User: The target is a LysR family transcriptional regulator from Candidatus Altarchaeota, possibly just one domain of it: MKPRARIWIEDRGKPLFGDGKIALLETIEWFGSMNRAAQEFGMSYLHAQKKIKTLEKRLGVKLVETTVGGKHGGGSKLTGKGRRLIKNYKKFRDEVDAVMQKMWDLLLQRRASPSL

The starting binder is a nanobody: EVQLVESGGGLVQPGGSLRLSCAASGVTLPVFAMGWFRQAPGKGREFVATHRTLNGESRTNYADSVKGRFTISRDNAGNSVYLQMNSLRAEDTAVYYCLFAIRKGPGSQGLDGYWGQGTQVTVSS

Backbone model:
């Protein structure tokens, strides 16, 4: 049995980002294009752009760079801060998952010894 | 652990064909998408094609530069992805990488990307 949780980061009492926005940012890096990333998530370019711009405004940093180019030459990539955000969040997520698993395993051991 | 093994690259003349294969092992979680990317010498990695199933339908996307010449497909088990490359041109010369984007859990919005080692495709007369 593996415990699972939905986790998100809040700022000033409002949701800021979680697994979903991190996955969108990572996909932008993989494809080099916000438009193609949006297509994979089944959302419009404008919706994806708004989600990213809102996050950037609330964080006070740029996460995505857009290059204006010719056919097939323009695109999007993450900034250094964008890549660090993904790395740090994924590390945080992995550590939380490990702690949840450890605590779940301890509960199974306590079920074998209920009085302690 | 997820491991990807690519094969099918090689040297081919302009106008020729190649079929790339990518076999995944250790996949125990839902696959969000499978794809092919390429990197030519001195250039960044670029998108070639993706495949995913949405609501029981296959959805594919192609870079404009390969549309009509390349076809992405998968096996029924979903652990292998293929790229049929026809009418090859010198500008298709690159290292080709497969990507599996896999959910972190059955109900998770989170993704992990797994990349193959790359297979060289060289189109030269």
């Amino acid at each position: 049995m593996k415990p699972r949780a939905r986790i998100w980061i809040e700022d000033r009492g409002k949701p800021l980002f979680g697994d979903g926005k991190i996955a969108l940012l990572e996909t932008i890096e993989w494809f080099g294009s916000m438009n193609r990333a949006a297509q994979e998530f089944g959302m419009s370019y404008l919706h994806a752009q708004k989600k990213i711009k809102t996050l950037e405004k609330r964080l006070g940093v740029k996460l995505v760079e857009t290059t204006v180019g010719g056919k097939h030459g323009g695109g999007s990539k993450l900034t250094g801060k964008g890549r660090r955000l993904i790395k740090n969040y994924k590390k945080f997520r992995d550590e939380v998952d490990a702690v949840m698993q450890k605590m779940w395993d301890l509960l199974l051991q306590r079920r074998a010894s209920p009085s302690l | 652990e997820v491991q990807l093994v690519e094969s099918g690259g090689g040297l081919v003349q302009p106008g020729g064909s190649l079929r790339l294969s990518c076999a995944a092992s250790g996949v125990t979680l839902p696959v969000f998408a499978m794809g092919w990317f390429r990197q030519a010498p001195g250039k960044g990695r670029e998108f070639v094609a993706t495949h995913r199933t949405l609501n029981g339908e296959s959805r594919t996307n192609y870079a404009d530069s390969v549309k009509g010449r390349f076809t992405i497909s998968r096996d029924n088990a979903g652990n292998s992805v293929y790229l049929q490359m026809n009418s090859l041109r010198a500008e298709d010369t690159a290292v080709y990488y497969c990507l599996f984007a896999i959910r972190k859990g059955p109900g998770s919005q989170g993704l992990d990307g797994y990349w193959g080692q790359g297979t060289q495709v060289t189109v030269s007369s």

How does it sit on the target?

Expert: All structures and binding effects here are computed, and none is measured. Numbering runs sequentially along each chain, not by an antibody scheme.

The nanobody lies against a largely helical face. Its framework residues F37, F47 and W115, with L99, A101 and L111 of CDR3, cover the target's aromatic pair W30 and F31. CDR2 hydrogen-bonds to target E40, while K104 and D112 of CDR3 form salt bridges with target D94 and K90.

User: In the binder, S108 grazes target D19, while L111 rests on target A23 and W30 and hydrogen-bonds to K90 through its backbone. Does S108->A/L111->V reduce binding?

Expert: Yes, predicted binding falls sharply, and no reliable pose emerges. Valine may be too short to reach W30, though the effects of the two mutations can't be separated.

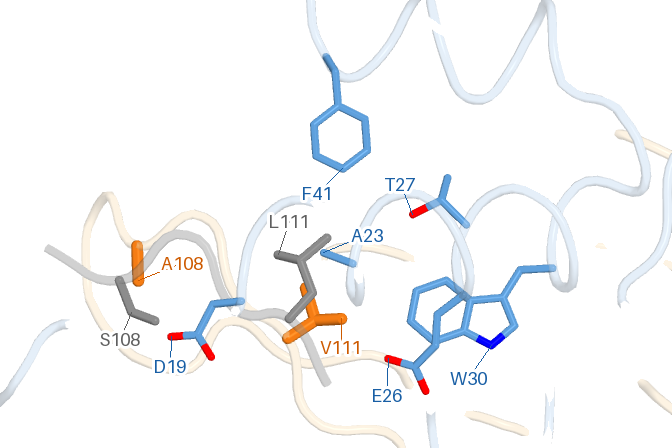
S108->A/L111->V near target D19, A23 and W30, with old side chains gray, new ones orange and target residues blue. Only one of the repeated predictions is pictured each time, with dashes for its possible hydrogen bonds; the discussion ignores those that don't recur across predictions.

User: Binder K104 forms a salt bridge with target D94. What does K104->S do to the strength of the complex?

Expert: It greatly weakens the modelled complex, leaving the nanobody's placement uncertain. Serine lacks lysine's charge and reach, so the lost salt bridge is the likely cause.

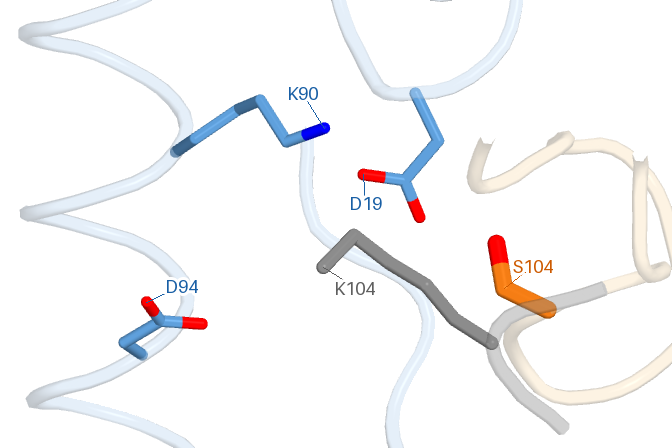
K104->S with target D19, K90 and D94.

User: Binder T50 touches target F31 and hydrogen-bonds to E40. Does T50->A weaken or strengthen binding?

Expert: It is predicted to weaken it severely, with no dependable pose. Alanine has no hydroxyl to offer E40's carboxylate, which probably explains the loss.

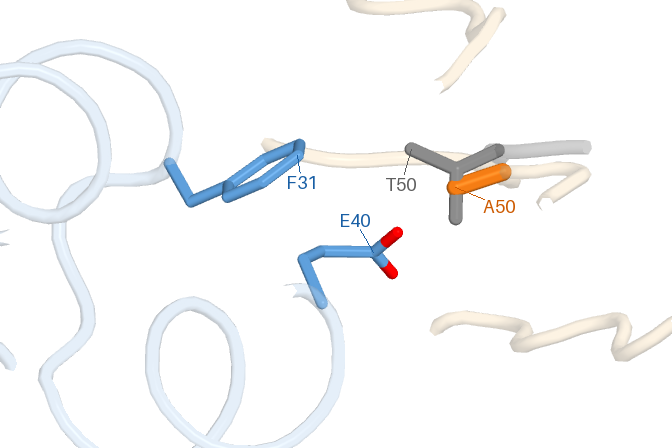
T50->A beside target F31 and E40.

User: Binder G105 and G110 only brush target R4 and D19, respectively. Does binding survive G105->R/G110->L intact?

Expert: Yes, and it improves greatly in the prediction. R105 forms salt bridges with target D94 and D97, and L110 nestles among target D19, I22, Y89 and R93. Either could drive the gain, since both add side chains where glycine offered none. This candidate becomes the parent sequence, the best so far and the base for further mutations.

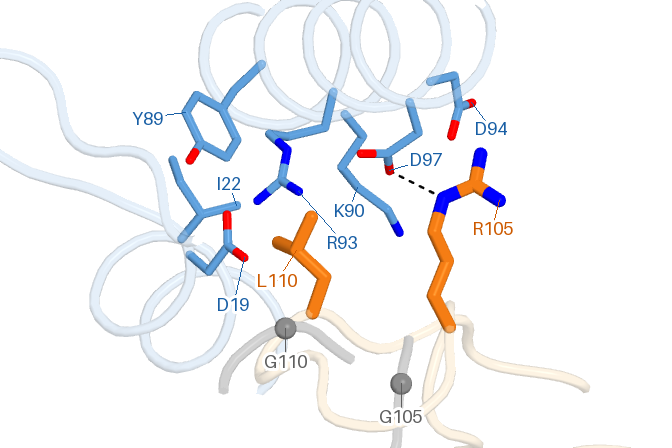
G105->R/G110->L with target D19, I22, Y89, R93, D94 and D97.

User: Binder F32 lies against target E40 and F41, and A101 against W30. Does F32->L/A101->L reduce binding?

Expert: Yes, the prediction is weaker. L101 reaches target F31 as well as W30, but L32 makes no lasting contact, and binder Y62 loses its backbone hydrogen bond to target R36. Losing the aromatic ring may outweigh the added contact, though neither mutation is isolated.

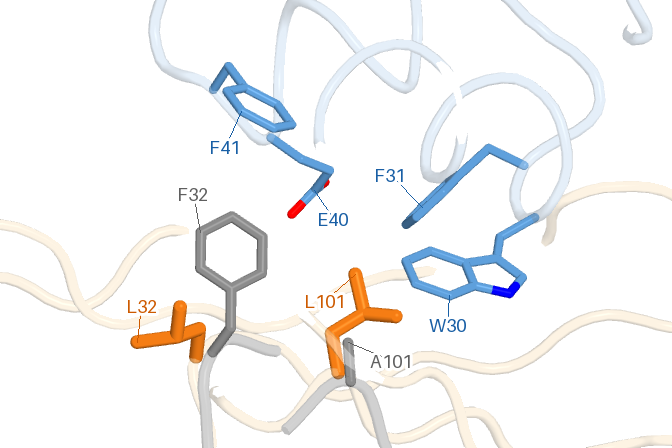
F32->L/A101->L with target W30, F31, E40 and F41.

User: Binder F32 meets target E40 and F41, while G113 skims W30. What does F32->P/G113->R do to the complex?

Expert: It weakens predicted binding drastically, and no clear pose results. Proline removes the ring and constrains CDR1, while arginine may crowd W30. Either could be responsible.

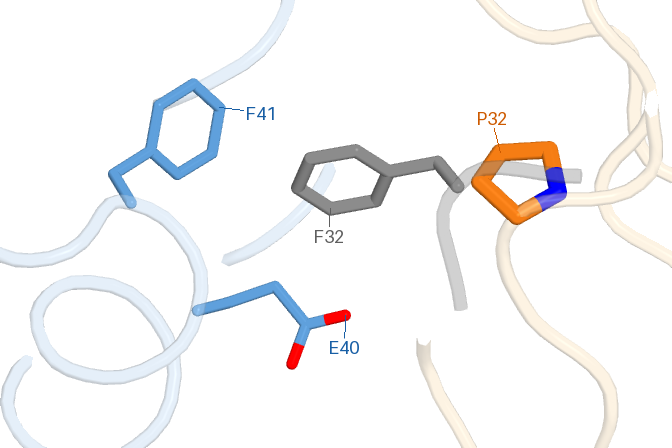
F32->P beside target E40 and F41.

User: Binder L111 covers target A23 and W30. Does L111->S alone weaken or strengthen binding?

Expert: It weakens it in the model. S111 keeps the backbone hydrogen bond to target K90 but loses both nonpolar contacts. The pose shifts, and binder F32 leaves target E40 and F41 for W30. Leucine's side chain seems to hold the nanobody in register.

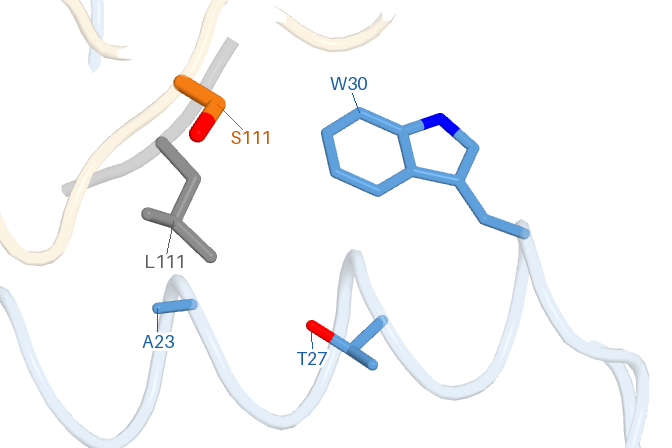
L111->S near target A23, T27 and W30.

User: Binder D112 pairs with the charge of target K90. Does binding survive D112->F intact?

Expert: No, it is expected to weaken. F112 lies against K90 but cannot bond to its amino group, which suggests this lysine prefers a polar partner. A new salt bridge from binder K104 to target D97 doesn't make up the difference.

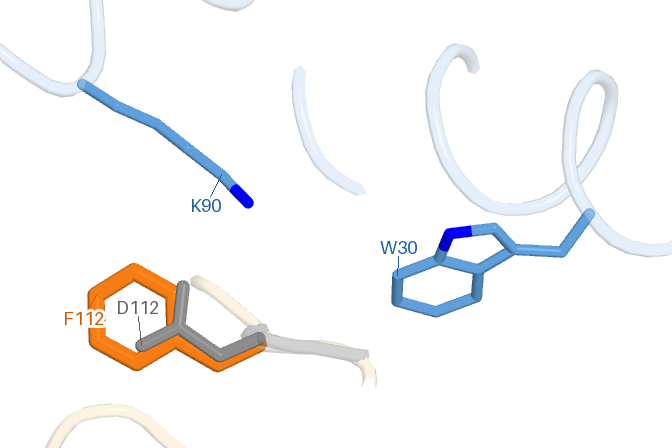
D112->F with target W30 and K90.

User: Binder Q109 contacts target D19 and G20, hydrogen-bonding to G20's backbone. Does Q109->G reduce binding?

Expert: No, predicted binding increases. G109 itself hardly meets the target, but binder S108 gains a hydrogen bond to target D19, and binder F47 regains an earlier contact with target F31. Glycine may let the loop settle more comfortably. This becomes the parent sequence.

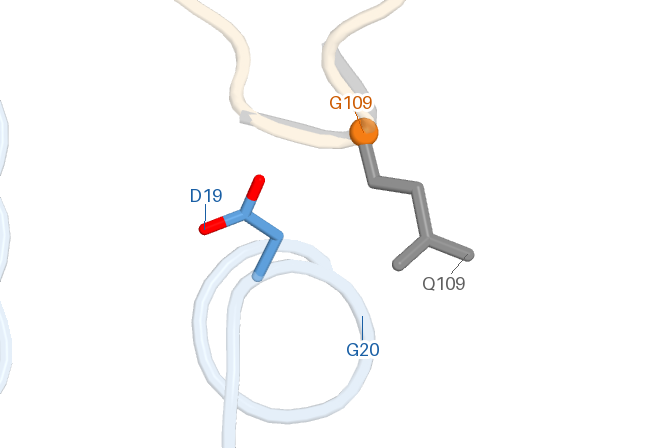
Q109->G beside target D19 and G20.

User: Binder T50 touches target F31 and bonds to E40, while G109 passes lightly over D19 and A23. What does T50->S/G109->P do to the complex?

Expert: Nothing notable in the prediction, so the parent sequence stays. S50 loses the F31 contact but keeps the E40 hydrogen bond, and P109 rests on target D19 and G20. Set beside the alanine result, this suggests the hydroxyl matters most at position 50.

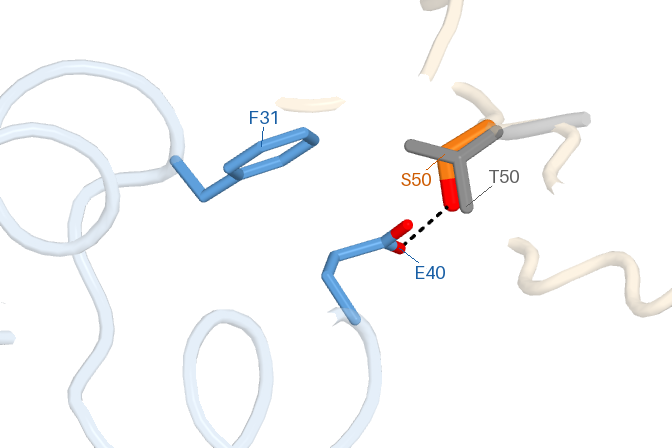
T50->S with target F31 and E40.

User: Binder G109 skims target D19 and A23, L111 covers A23 and W30, and G113 brushes W30. Does G109->E/L111->A/G113->M weaken or strengthen binding?

Expert: It weakens computed binding heavily, with no trustworthy pose. Glutamate could repel D19, alanine gives up leucine's reach, and methionine may crowd W30. The blame can't be assigned to any one.

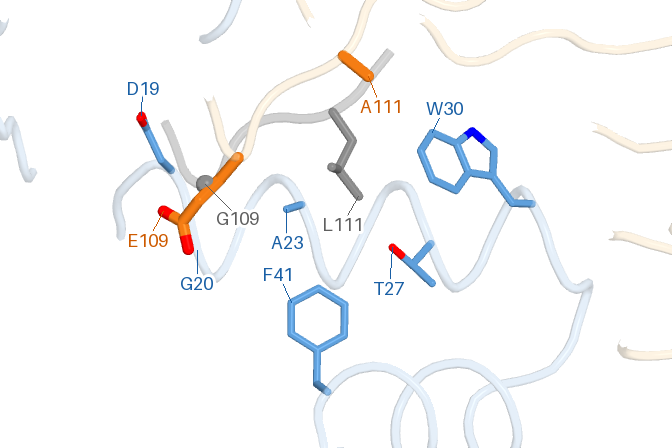
G109->E/L111->A near target D19, G20, A23 and W30.

User: Binder G113 makes only glancing contact with target W30. Does binding survive G113->L on its own?

Expert: No, it is predicted to weaken greatly, and the placement becomes uncertain. There may be no room for a large side chain, or the loop may need glycine's backbone freedom. Both ideas fit the arginine and methionine candidates too.

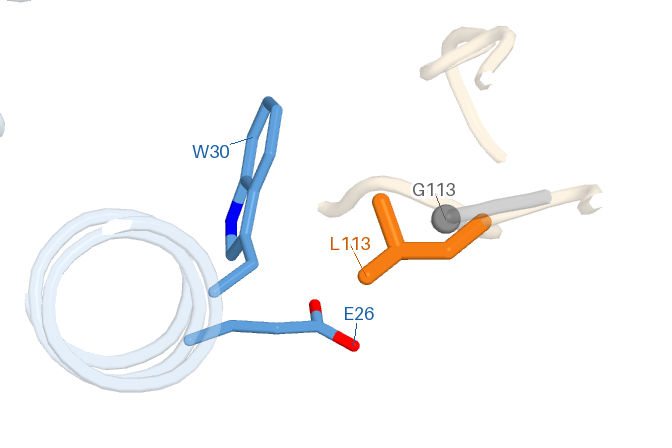
G113->L near target E26 and W30.

User: Binder R105 pairs with target D94 and D97, L110 sits among D19, I22, Y89 and R93, and D112 pairs with K90. Does R105->A/L110->M/D112->P reduce binding?

Expert: Yes, by a wide predicted margin, and no convincing pose remains. The salt bridges at both charged positions become impossible, and proline may distort the backbone beside binder L111. The individual effects are unresolved.

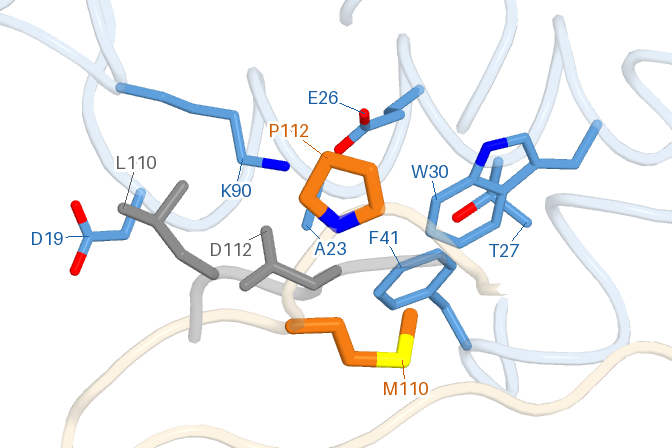
L110->M/D112->P laid onto the parent sequence's pose, with target D19, A23, W30 and K90.

User: Binder L29, in CDR1, has no consistent contact with the target. What does L29->G do to the complex?

Expert: Its predicted strength hardly changes. G29 also stays clear of the target, which probably explains the tolerance. Binder R105 loses its bridge to target D94, and binder S108 its bond to target D19, without evident cost. The parent sequence keeps L29.

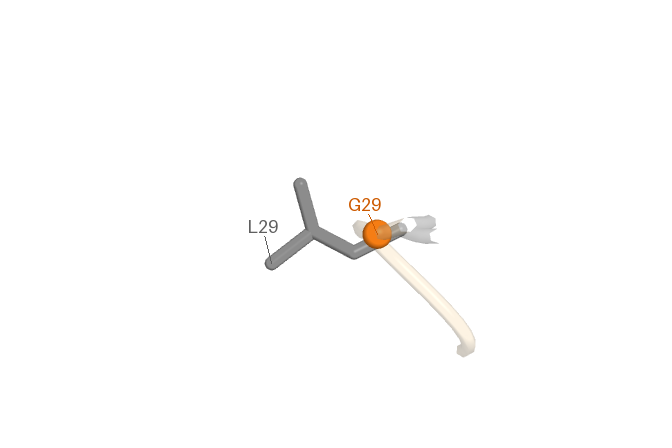
L29->G, with no target residue close enough to be drawn.

User: Binder T50 meets target F31 and E40, L99 touches W30, and L111 covers A23 and W30. Does T50->Y/L99->F/L111->R weaken or strengthen binding?

Expert: It weakens it drastically in the model, which finds no settled pose. Larger side chains may overfill the space around W30 and F31, and arginine brings charge to a nonpolar patch. No single cause stands out.

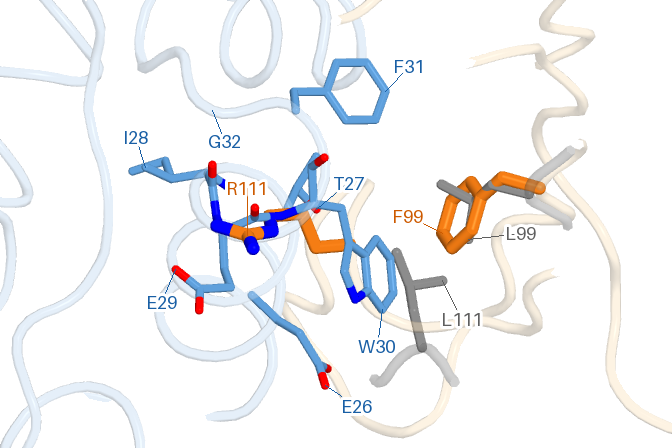
L99->F/L111->R laid onto the parent sequence's pose, with target E26, T27, W30 and F31.

User: Binder L110 nestles among target D19, I22, Y89 and R93. Does binding survive L110->T intact?

Expert: No, the predicted loss is large. T110 still touches D19, I22 and Y89, and now K90, but loses R93. Binder S108's bond to D19 also goes. Shorter, more polar threonine probably fills this hollow less well than leucine.

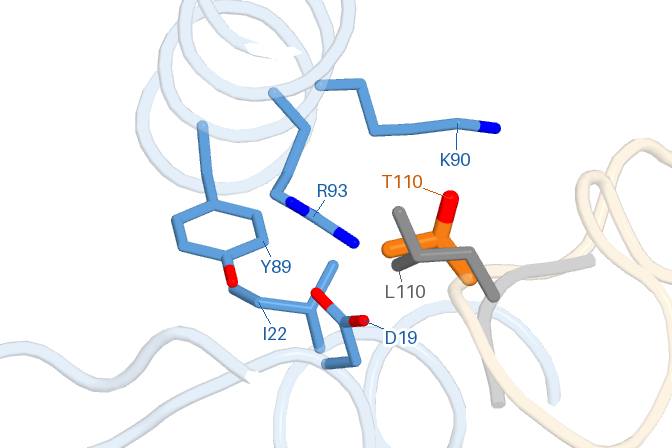
L110->T among target D19, I22, Y89, K90 and R93.

User: Binder R105 bridges to target D94 and D97, but lies near the like-charged R93. Does R105->S reduce binding?

Expert: No, predicted binding holds, and the parent sequence stays. S105 touches only target R4. Relief from repulsion may offset the lost salt bridges. Together with the threonine result, this points to L110 as the likelier source of the gain from G105->R/G110->L.

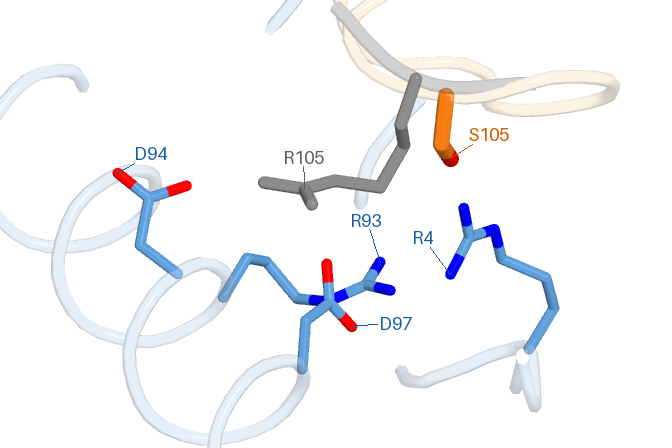
R105->S with target R4, R93, D94 and D97.

User: Binder L29 stays off the target, A101 touches target W30, and D112 forms its salt bridge with K90. What does L29->G/A101->M/D112->N do to the complex?

Expert: It strengthens the modelled complex, and this candidate becomes the parent sequence. G29 remains out of contact, M101 stretches across target T27, W30 and F31, and N112 hydrogen-bonds to K90. Binder A33 gains contact with target E40, while binder N61 loses its bond there. L29->G alone changes little, so methionine's wider coverage or the asparagine probably helps, but neither is isolated.

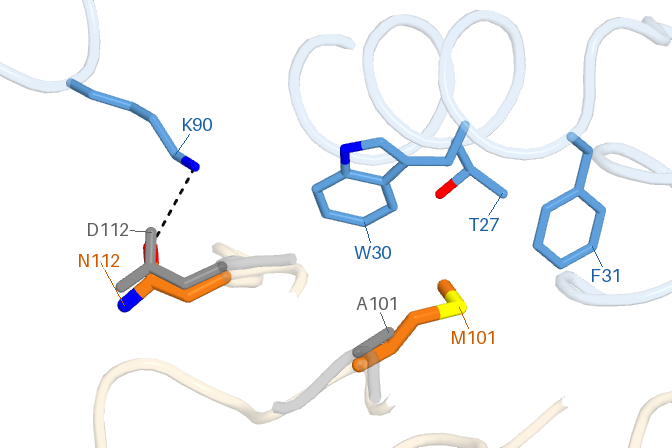
A101->M/D112->N with target T27, W30, F31 and K90.

User: Which design is best overall?

Expert: That last candidate, which carries L29->G/A101->M/G105->R/Q109->G/G110->L/D112->N: EVQLVESGGGLVQPGGSLRLSCAASGVTGPVFAMGWFRQAPGKGREFVATHRTLNGESRTNYADSVKGRFTISRDNAGNSVYLQMNSLRAEDTAVYYCLFMIRKRPGSGLLNGYWGQGTQVTVSS

It is predicted to bind far better than the starting design, with a confidently modelled interface.

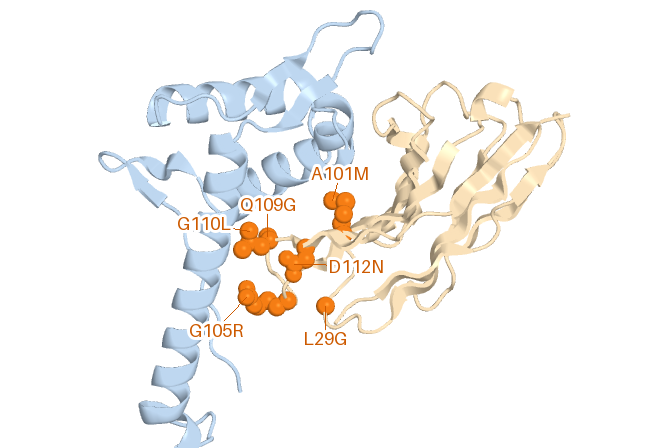
The whole final complex, with the target pale blue, the binder pale orange and side chains that differ from the start as orange spheres.

User: What does this target want from a binder?

Expert: The predictions favor nonpolar coverage of target W30 and F31, supplied by the binder's framework aromatics with L99, M101 and L111. They also favor leucine at binder position 110, filling the hollow by target I22, Y89 and R93. Binder F32 against target F41 looks worth keeping, though it is never changed alone.

Around that core, they favor a small hydroxyl side chain at binder position 50 for target E40, lysine at 104 for target D94, and aspartate or asparagine at 112 for target K90. Glycine suits 109 and 113, while 29 and 105 appear more forgiving.

They argue against shortening binder L110 or L111, removing the hydroxyl at 50 or the charge at 104, putting a nonpolar ring at 112, and adding bulk at 113.